# Fitting a minibinder to ribosomal protein uL23

The starting design is a helical minibinder of 76 residues that rests two helices and a loop against its target, large ribosomal subunit protein uL23 from a Planctomycetota bacterium.

Target sequence: MNPYDIIRKPRISEKTVHLQNKFGQYTFEVHPSANKTQIKEAIKSLWKVDVLAVNTQNYDGKPRRMRNNKQPGVTASWKKAIVRLADGQKIEGI

Starting binder: SGDEAENARQLRAILRLLRRIRRLLERRDFPEEAEIRDYVEDIRFLARQAKAENDSEDLRIARNSARELLRRLQNQ

Binder helix 2 runs from target F23 across a strand surface made of target L52, A53 and R84. Helix 3 faces the target loops that carry D50 and D87. Binder E32, in the loop before helix 2, reaches a helical patch of target H18, K22 and F23.

All structures and effects on binding here are judgments from computational prediction, not measurements. Each candidate makes one or two swaps in the parent, the best design so far. Residues belong to the binder unless marked as the target's.

## The target's strands and helical patch

Candidate 1 is Y39M+D42Y. Y39 rests against target R84, while D42 touches target A53 and forms a salt bridge with target R84. Is this variant predicted to be a stronger binder than the parent?

Result: No, far weaker. The binder finds no reliable placement. Removing both an aromatic ring and a negative charge from beside the arginine may be responsible, but the two effects cannot be separated here.

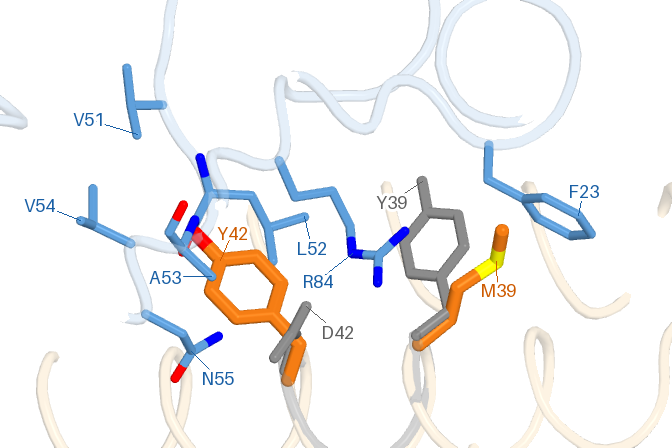
Y39M+D42Y is laid onto the parent's pose near target F23, L52, A53 and R84, with old side chains gray, new ones orange and target residues blue. Throughout, dashed lines are the polar contacts of just the one model drawn; the text goes by what most predictions agree on, which may be fewer bonds.

Candidate 2 is E32Q+R72D. E32 hydrogen-bonds to target H18, pairs with the charge of target K22 and leans on target F23. R72, on helix 3, hydrogen-bonds to the backbone of target K22. Would the binder be expected to bind better or worse after these swaps?

Result: Much worse, apparently. Its position becomes uncertain. Plausibly both holds on this patch suffer, since glutamine has no charge and aspartate cannot donate arginine's hydrogen bond.

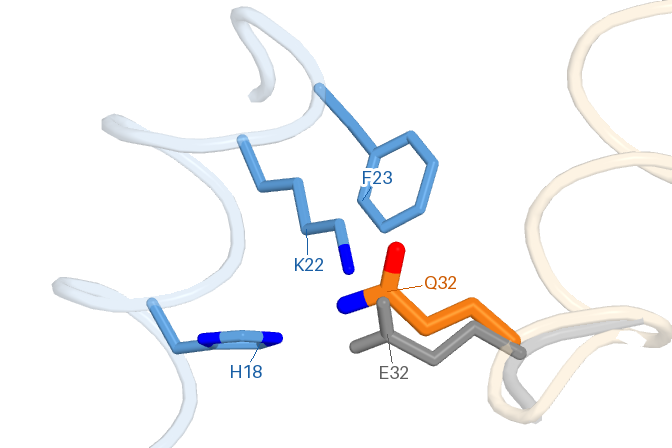
E32Q is overlaid on the parent's pose beside target H18, K22 and F23.

## Helix 3 and the target's loops

Candidate 3 is S65A+E68R. S65 only grazes target L52, A86 and D87, and E68 lies against target D87, putting two negative charges together. Can these swaps be regarded as beneficial for predicted engagement of the target?

Result: Yes, they are beneficial, and this candidate becomes the parent. R68 forms a salt bridge with target D87, while A65 just brushes target L52. Turning repulsion into attraction is a likely contribution, although neither swap is tested alone.

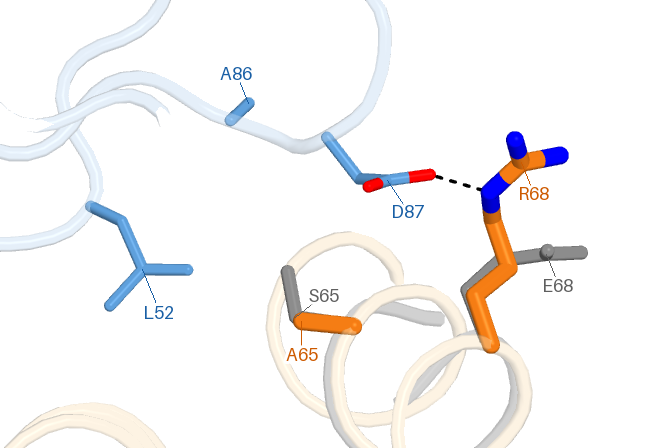
S65A+E68R is shown with target L52, A86 and D87.

Candidate 4 is I61K. I61 nestles against target D50, L52 and A86. What is the computed verdict: tighter, looser or the same binding?

Result: Far looser, with no dependable bound arrangement. Lysine might seem a good partner for target D50, but the site appears to need isoleucine's compact, nonpolar packing more than an opposite charge.

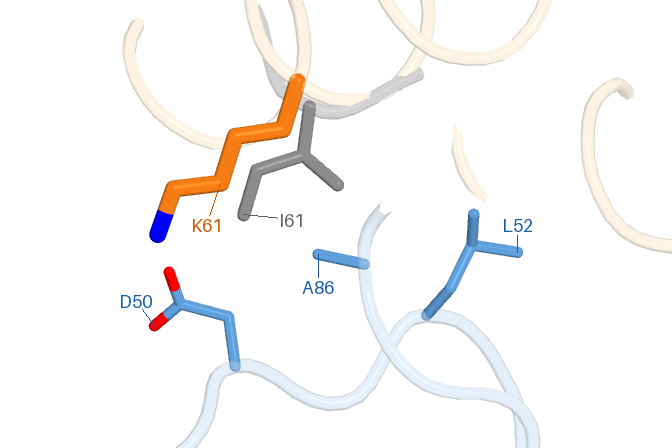
I61K is placed on the parent's pose among target D50, L52 and A86.

## Helix 2 and its neighbours

Candidate 5 is D42T+L46I. In this parent D42 touches target A53, hydrogen-bonds to target N55 and pairs with target R84. L46, a turn along helix 2, lies on target L52. Is the variant a stronger predicted binder than the parent?

Result: No, much weaker. No convincing complex emerges. Threonine cannot keep the salt bridge, and both new side chains branch close to the backbone, which helices tend to disfavor. Either could contribute.

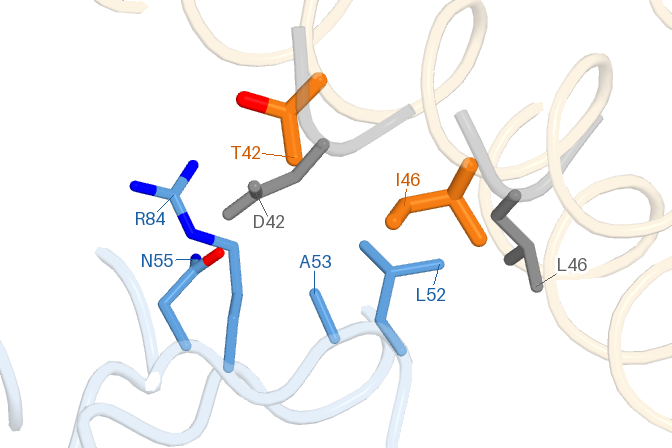
D42T+L46I appears with target L52, A53, N55 and R84.

Candidate 6 is E32A+Y39M. E32 holds target H18, K22 and F23, and Y39 lies against target R84. Would modelled binding be better or worse after these swaps?

Result: Worse. The binder sits differently, and neither A32 nor M39 keeps a steady contact. Alanine is probably too short to reach the helical patch, and methionine may be a poor substitute for a flat ring.

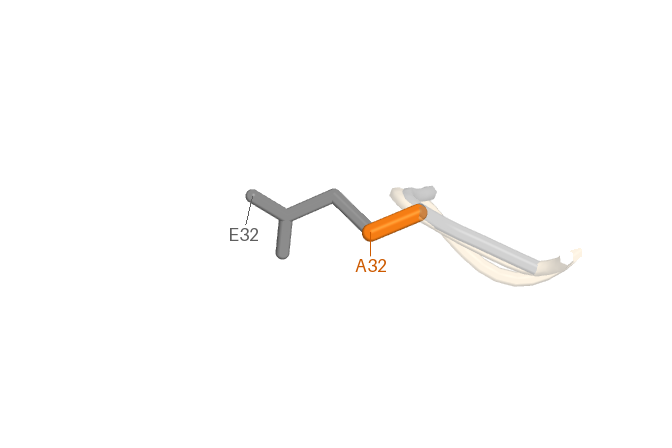
E32A is shown with the parent laid onto the new pose and no target residue close enough to draw.

Candidate 7 is I43M+D58R. I43 makes only glancing contact with target L52, while D58, on helix 3, forms a salt bridge with target K40. Can the pair be expected to benefit engagement?

Result: No, it is strongly detrimental. The binder cannot be placed with confidence. R58 may repel the target lysine, or the longer M43 may disturb packing, and this pair does not distinguish the two.

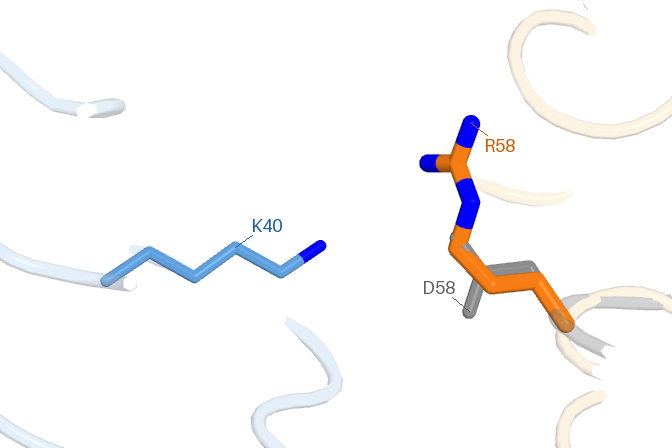
D58R is superimposed on the parent's pose next to target K40.

Candidate 8 is E32D+Y39M. E32 bonds with target H18 and K22 and touches target F23, while Y39 meets target R84. Is predicted binding tighter, looser or the same?

Result: Much looser. The binder shifts, leaving both new residues without lasting contacts. Keeping a negative charge on a shorter side chain is not enough alongside Y39M. The contacts do not explain why this fares worse than the alanine version.

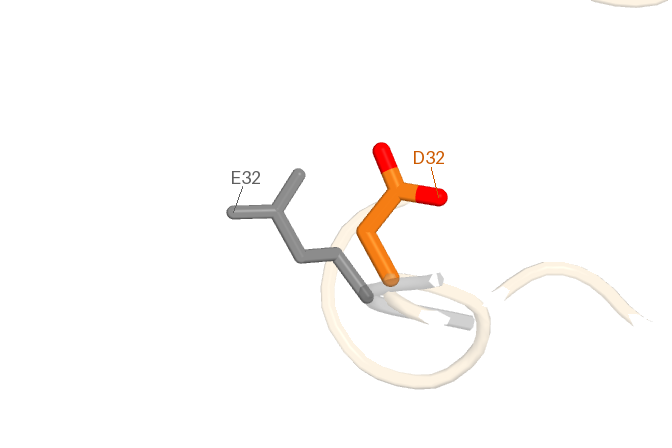
E32D is shown with the parent overlaid on the new pose and no target residue within drawing range.

Candidate 9 is Y39I+L46M. Y39 sits against target R84 and L46 against target L52. Should this variant be a stronger binder than the parent?

Result: No, it is predicted to be far weaker, and it has no settled placement. Both replacements are hydrophobic, which suggests that nonpolar character alone is insufficient at one or both positions.

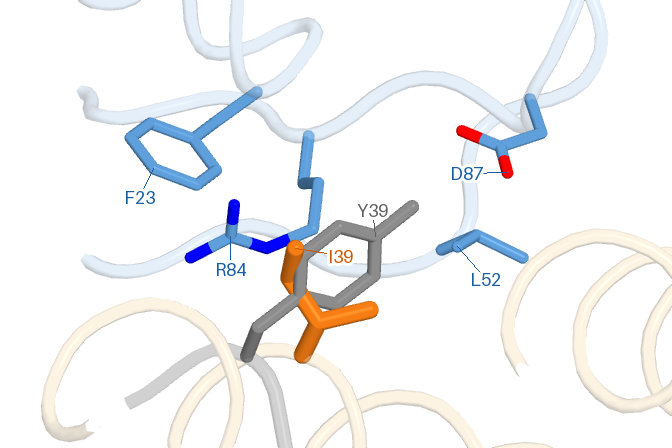
Y39I appears with target F23, L52, R84 and D87.

Candidate 10 is D42N. D42 contacts target A53 and N55 and makes the salt bridge to target R84. Would the binder be predicted to bind better or worse after this swap?

Result: Far worse. No trustworthy pose remains. Asparagine keeps roughly the size of aspartate and can still form hydrogen bonds, so this single swap points to the negative charge beside target R84 as the important feature.

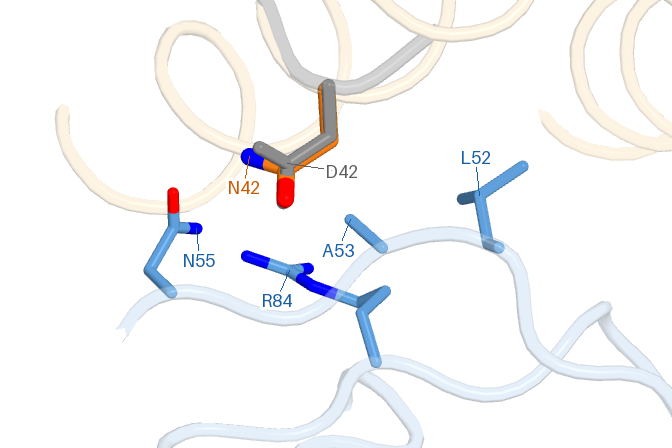
D42N is shown with target L52, A53, N55 and R84.

Candidate 11 is D38Q+Y39E. D38 skims target R84, and Y39 presses against it. Can these swaps be regarded as beneficial for modelled engagement?

Result: No, they are highly detrimental, and the binding geometry is unresolved. In effect an acid moves one position along the helix. It could attract the arginine from there, but apparently that does not make up for losing the ring and D38.

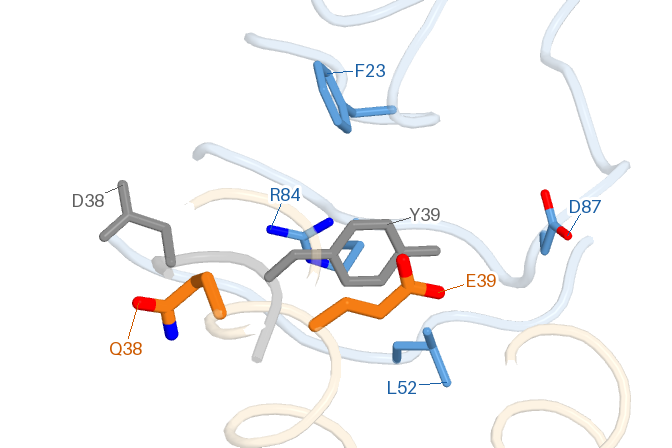
D38Q+Y39E is shown near target F23, L52, R84 and D87.

Candidate 12 is D42W+R68Q. D42 engages target A53, N55 and R84, while R68 pairs with target D87. What is the computed verdict: tighter, looser or the same?

Result: Looser. In a shifted pose, W42 lies across target A53, N55, I82 and R84, with backbone hydrogen bonds involving target N55 and I82. Q68 has no steady partner. E35 takes over from E32 in bonding to target H18, D38 pairs with target K15, and L46 leaves target L52. The new contacts seem not to repay the losses, which include both salt bridges at the swapped positions.

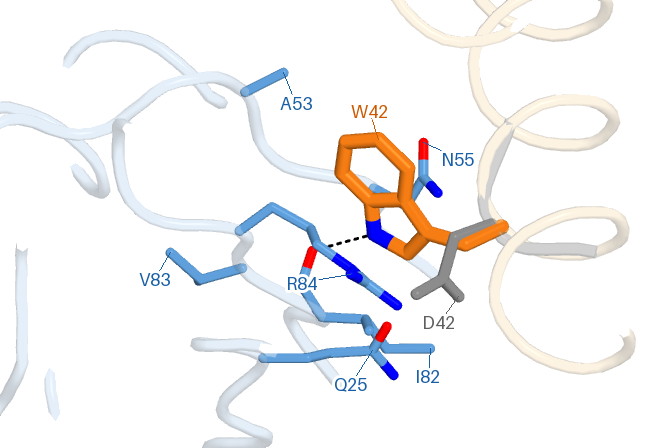
D42W is shown near target A53, N55, I82 and R84, with the parent laid onto the new pose.

## Around target F23, L52 and D87

Candidate 13 is L69F. L69, on helix 3, has no consistent contact with the target. Is the variant predicted to be a stronger binder than the parent?

Result: Yes, stronger, and it becomes the parent. F69 itself only brushes target D87. Elsewhere, Y39 and A65 settle against target L52, and Y39 gains a hydrogen bond to the backbone of target D87, although R68 loses its salt bridge. The larger ring may act indirectly by adjusting how the helices sit.

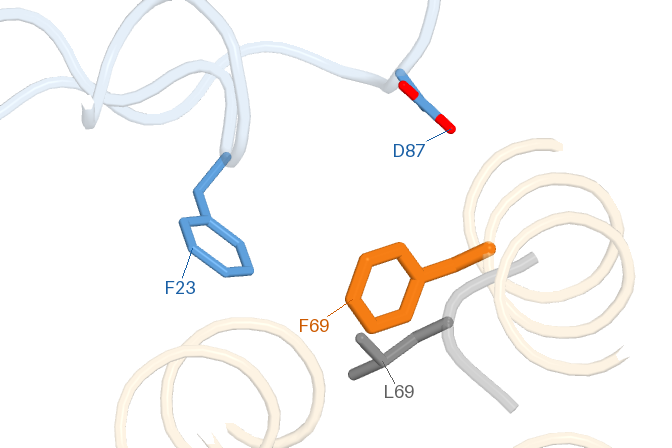
L69F is shown with target F23 and D87.

Candidate 14 is E32N+Y39T. E32 grips target H18, K22 and F23. Y39 now touches target F23, L52 and R84 and bonds to the backbone of target D87. Would predicted binding be better or worse after these swaps?

Result: Much worse, with no clear docking position. Both replacements are polar but shorter, so they probably cannot reach the old partners, and asparagine also gives up the charge.

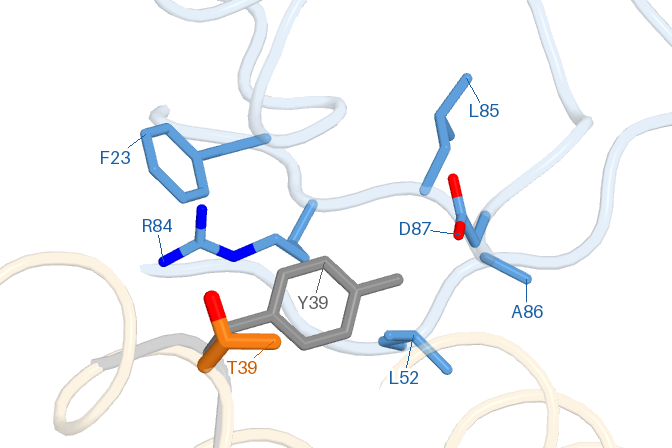
Y39T is laid onto the parent's pose among target F23, L52, R84 and D87.

Candidate 15 is D42S+I61Y. D42 touches target A53 and pairs with target R84, and I61 rests on target D50. Can these swaps be expected to help engagement?

Result: No, they are severely detrimental. The prediction gives no reliable complex. Losing the charge at position 42 could be enough, as D42N suggests, so little can be concluded about tyrosine at 61.

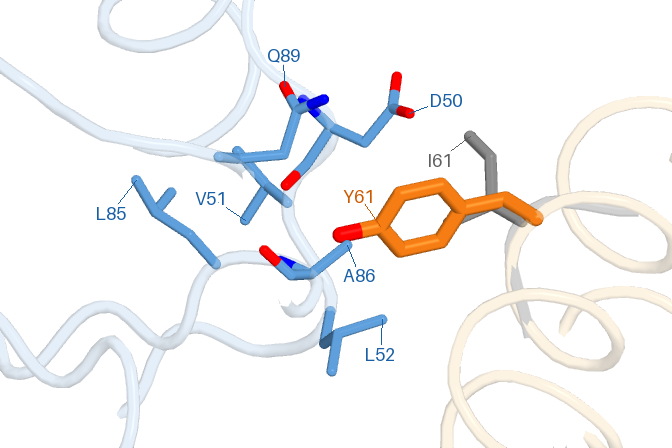
I61Y is overlaid on the parent's pose near target D50, L52, A86 and Q89.

Candidate 16 is L46Y+A65S, which returns position 65 to serine. L46 and A65 both lie against target L52. Is modelled binding tighter, looser or the same?

Result: Tighter, and this candidate becomes the parent. Y46 stays on target L52, while S65 touches target A86 and hydrogen-bonds to the backbone of target D87. Y39 adds packing with target D87 and D42 with target R84, but the salt bridge from D58 to target K40 disappears. The broader ring, the added hydrogen bond or both may account for the gain.

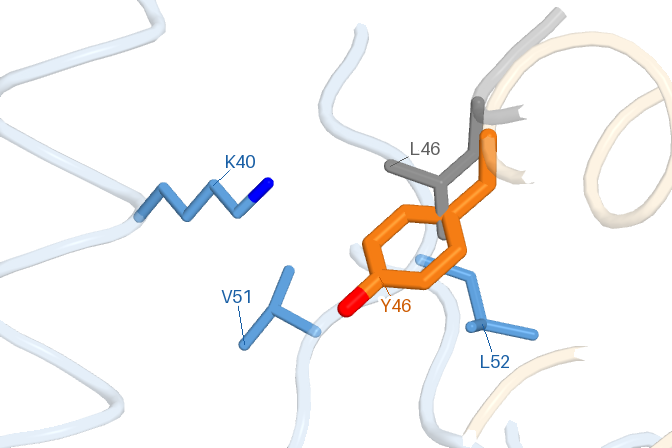
L46Y appears with target K40, V51 and L52.

Candidate 17 is E32S. E32 lies along target H18, K22 and F23, with a hydrogen bond to the histidine and a salt bridge to the lysine. Is this variant a stronger predicted binder than the parent?

Result: No, far weaker. S32 holds no steady contact, and the binder adopts a different pose. This single swap suggests that glutamate's reach and charge anchor the loop.

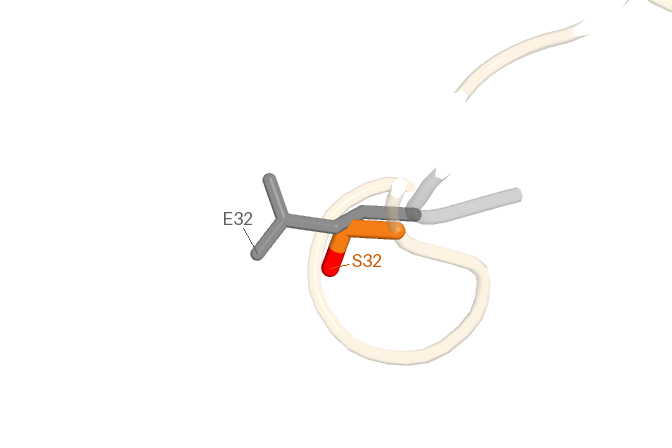
E32S is shown with the parent superimposed on the new pose and no target residue near enough to include.

Candidate 18 is I43M+S65L. I43 lightly touches target L52, and S65 sits against target A86 while bonding to the backbone of target D87. Would the binder be expected to bind better or worse after these swaps?

Result: Far worse, and its placement is uncertain. Leucine cannot make serine's side-chain hydrogen bond and may crowd the target loop. However, both candidates containing I43M fare badly, so that swap could also be responsible.

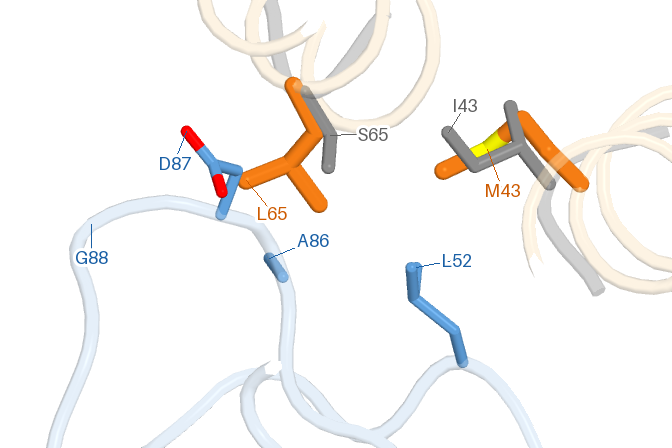
I43M+S65L is placed on the parent's pose beside target L52, A86, D87 and G88.

## The whole interface

The best design is candidate 16, which is predicted to bind far better than the start. It carries L46Y+E68R+L69F, with position 65 back at its original serine.

Final binder: SGDEAENARQLRAILRLLRRIRRLLERRDFPEEAEIRDYVEDIRFYARQAKAENDSEDLRIARNSARRFLRRLQNQ

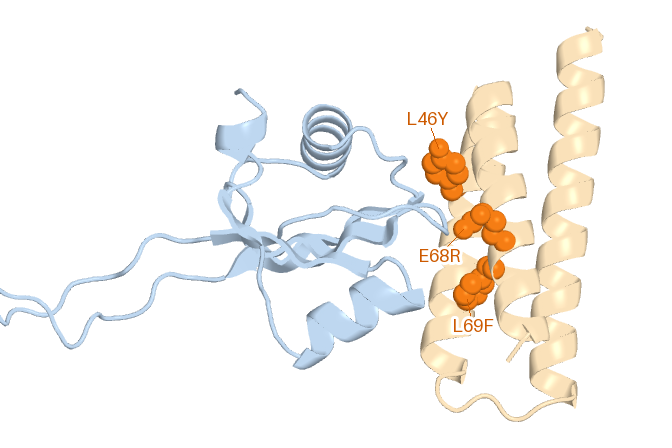
The final complex shows the target in pale blue, the binder in pale orange and the side chains that differ from the start as orange spheres.

What does this target want from a binder? The predictions most clearly favor three residues, each supported by a single swap: a glutamate at 32 reaching target H18 and K22, an aspartate at 42 paired with target R84, and a nonpolar isoleucine at 61 beside target D50.

They also favor aromatic rings. Phenylalanine at 69 helps by itself, and in the final model it joins E35 and I36 around target F23. Y46 covers target L52, while Y39 lies against target L52, R84 and D87 and bonds to the backbone of target L85 and D87. Every candidate that replaces Y39 loses ground, although positions 39 and 46 are only changed alongside other swaps.

Around target D87, the favored design offers a small hydrogen-bond donor at 65 and positive charges at 68 and 72. Both arginines form salt bridges with that aspartate in the final model, though their separate contributions are untested.

The predictions argue against neutralizing the acids at 32 and 42 or putting lysine at 61. Less directly, the paired swaps warn against shortening E32, removing the ring at 39, or introducing methionine at 43, arginine at 58, a bulky residue at 65 or an acid at 68 or 72.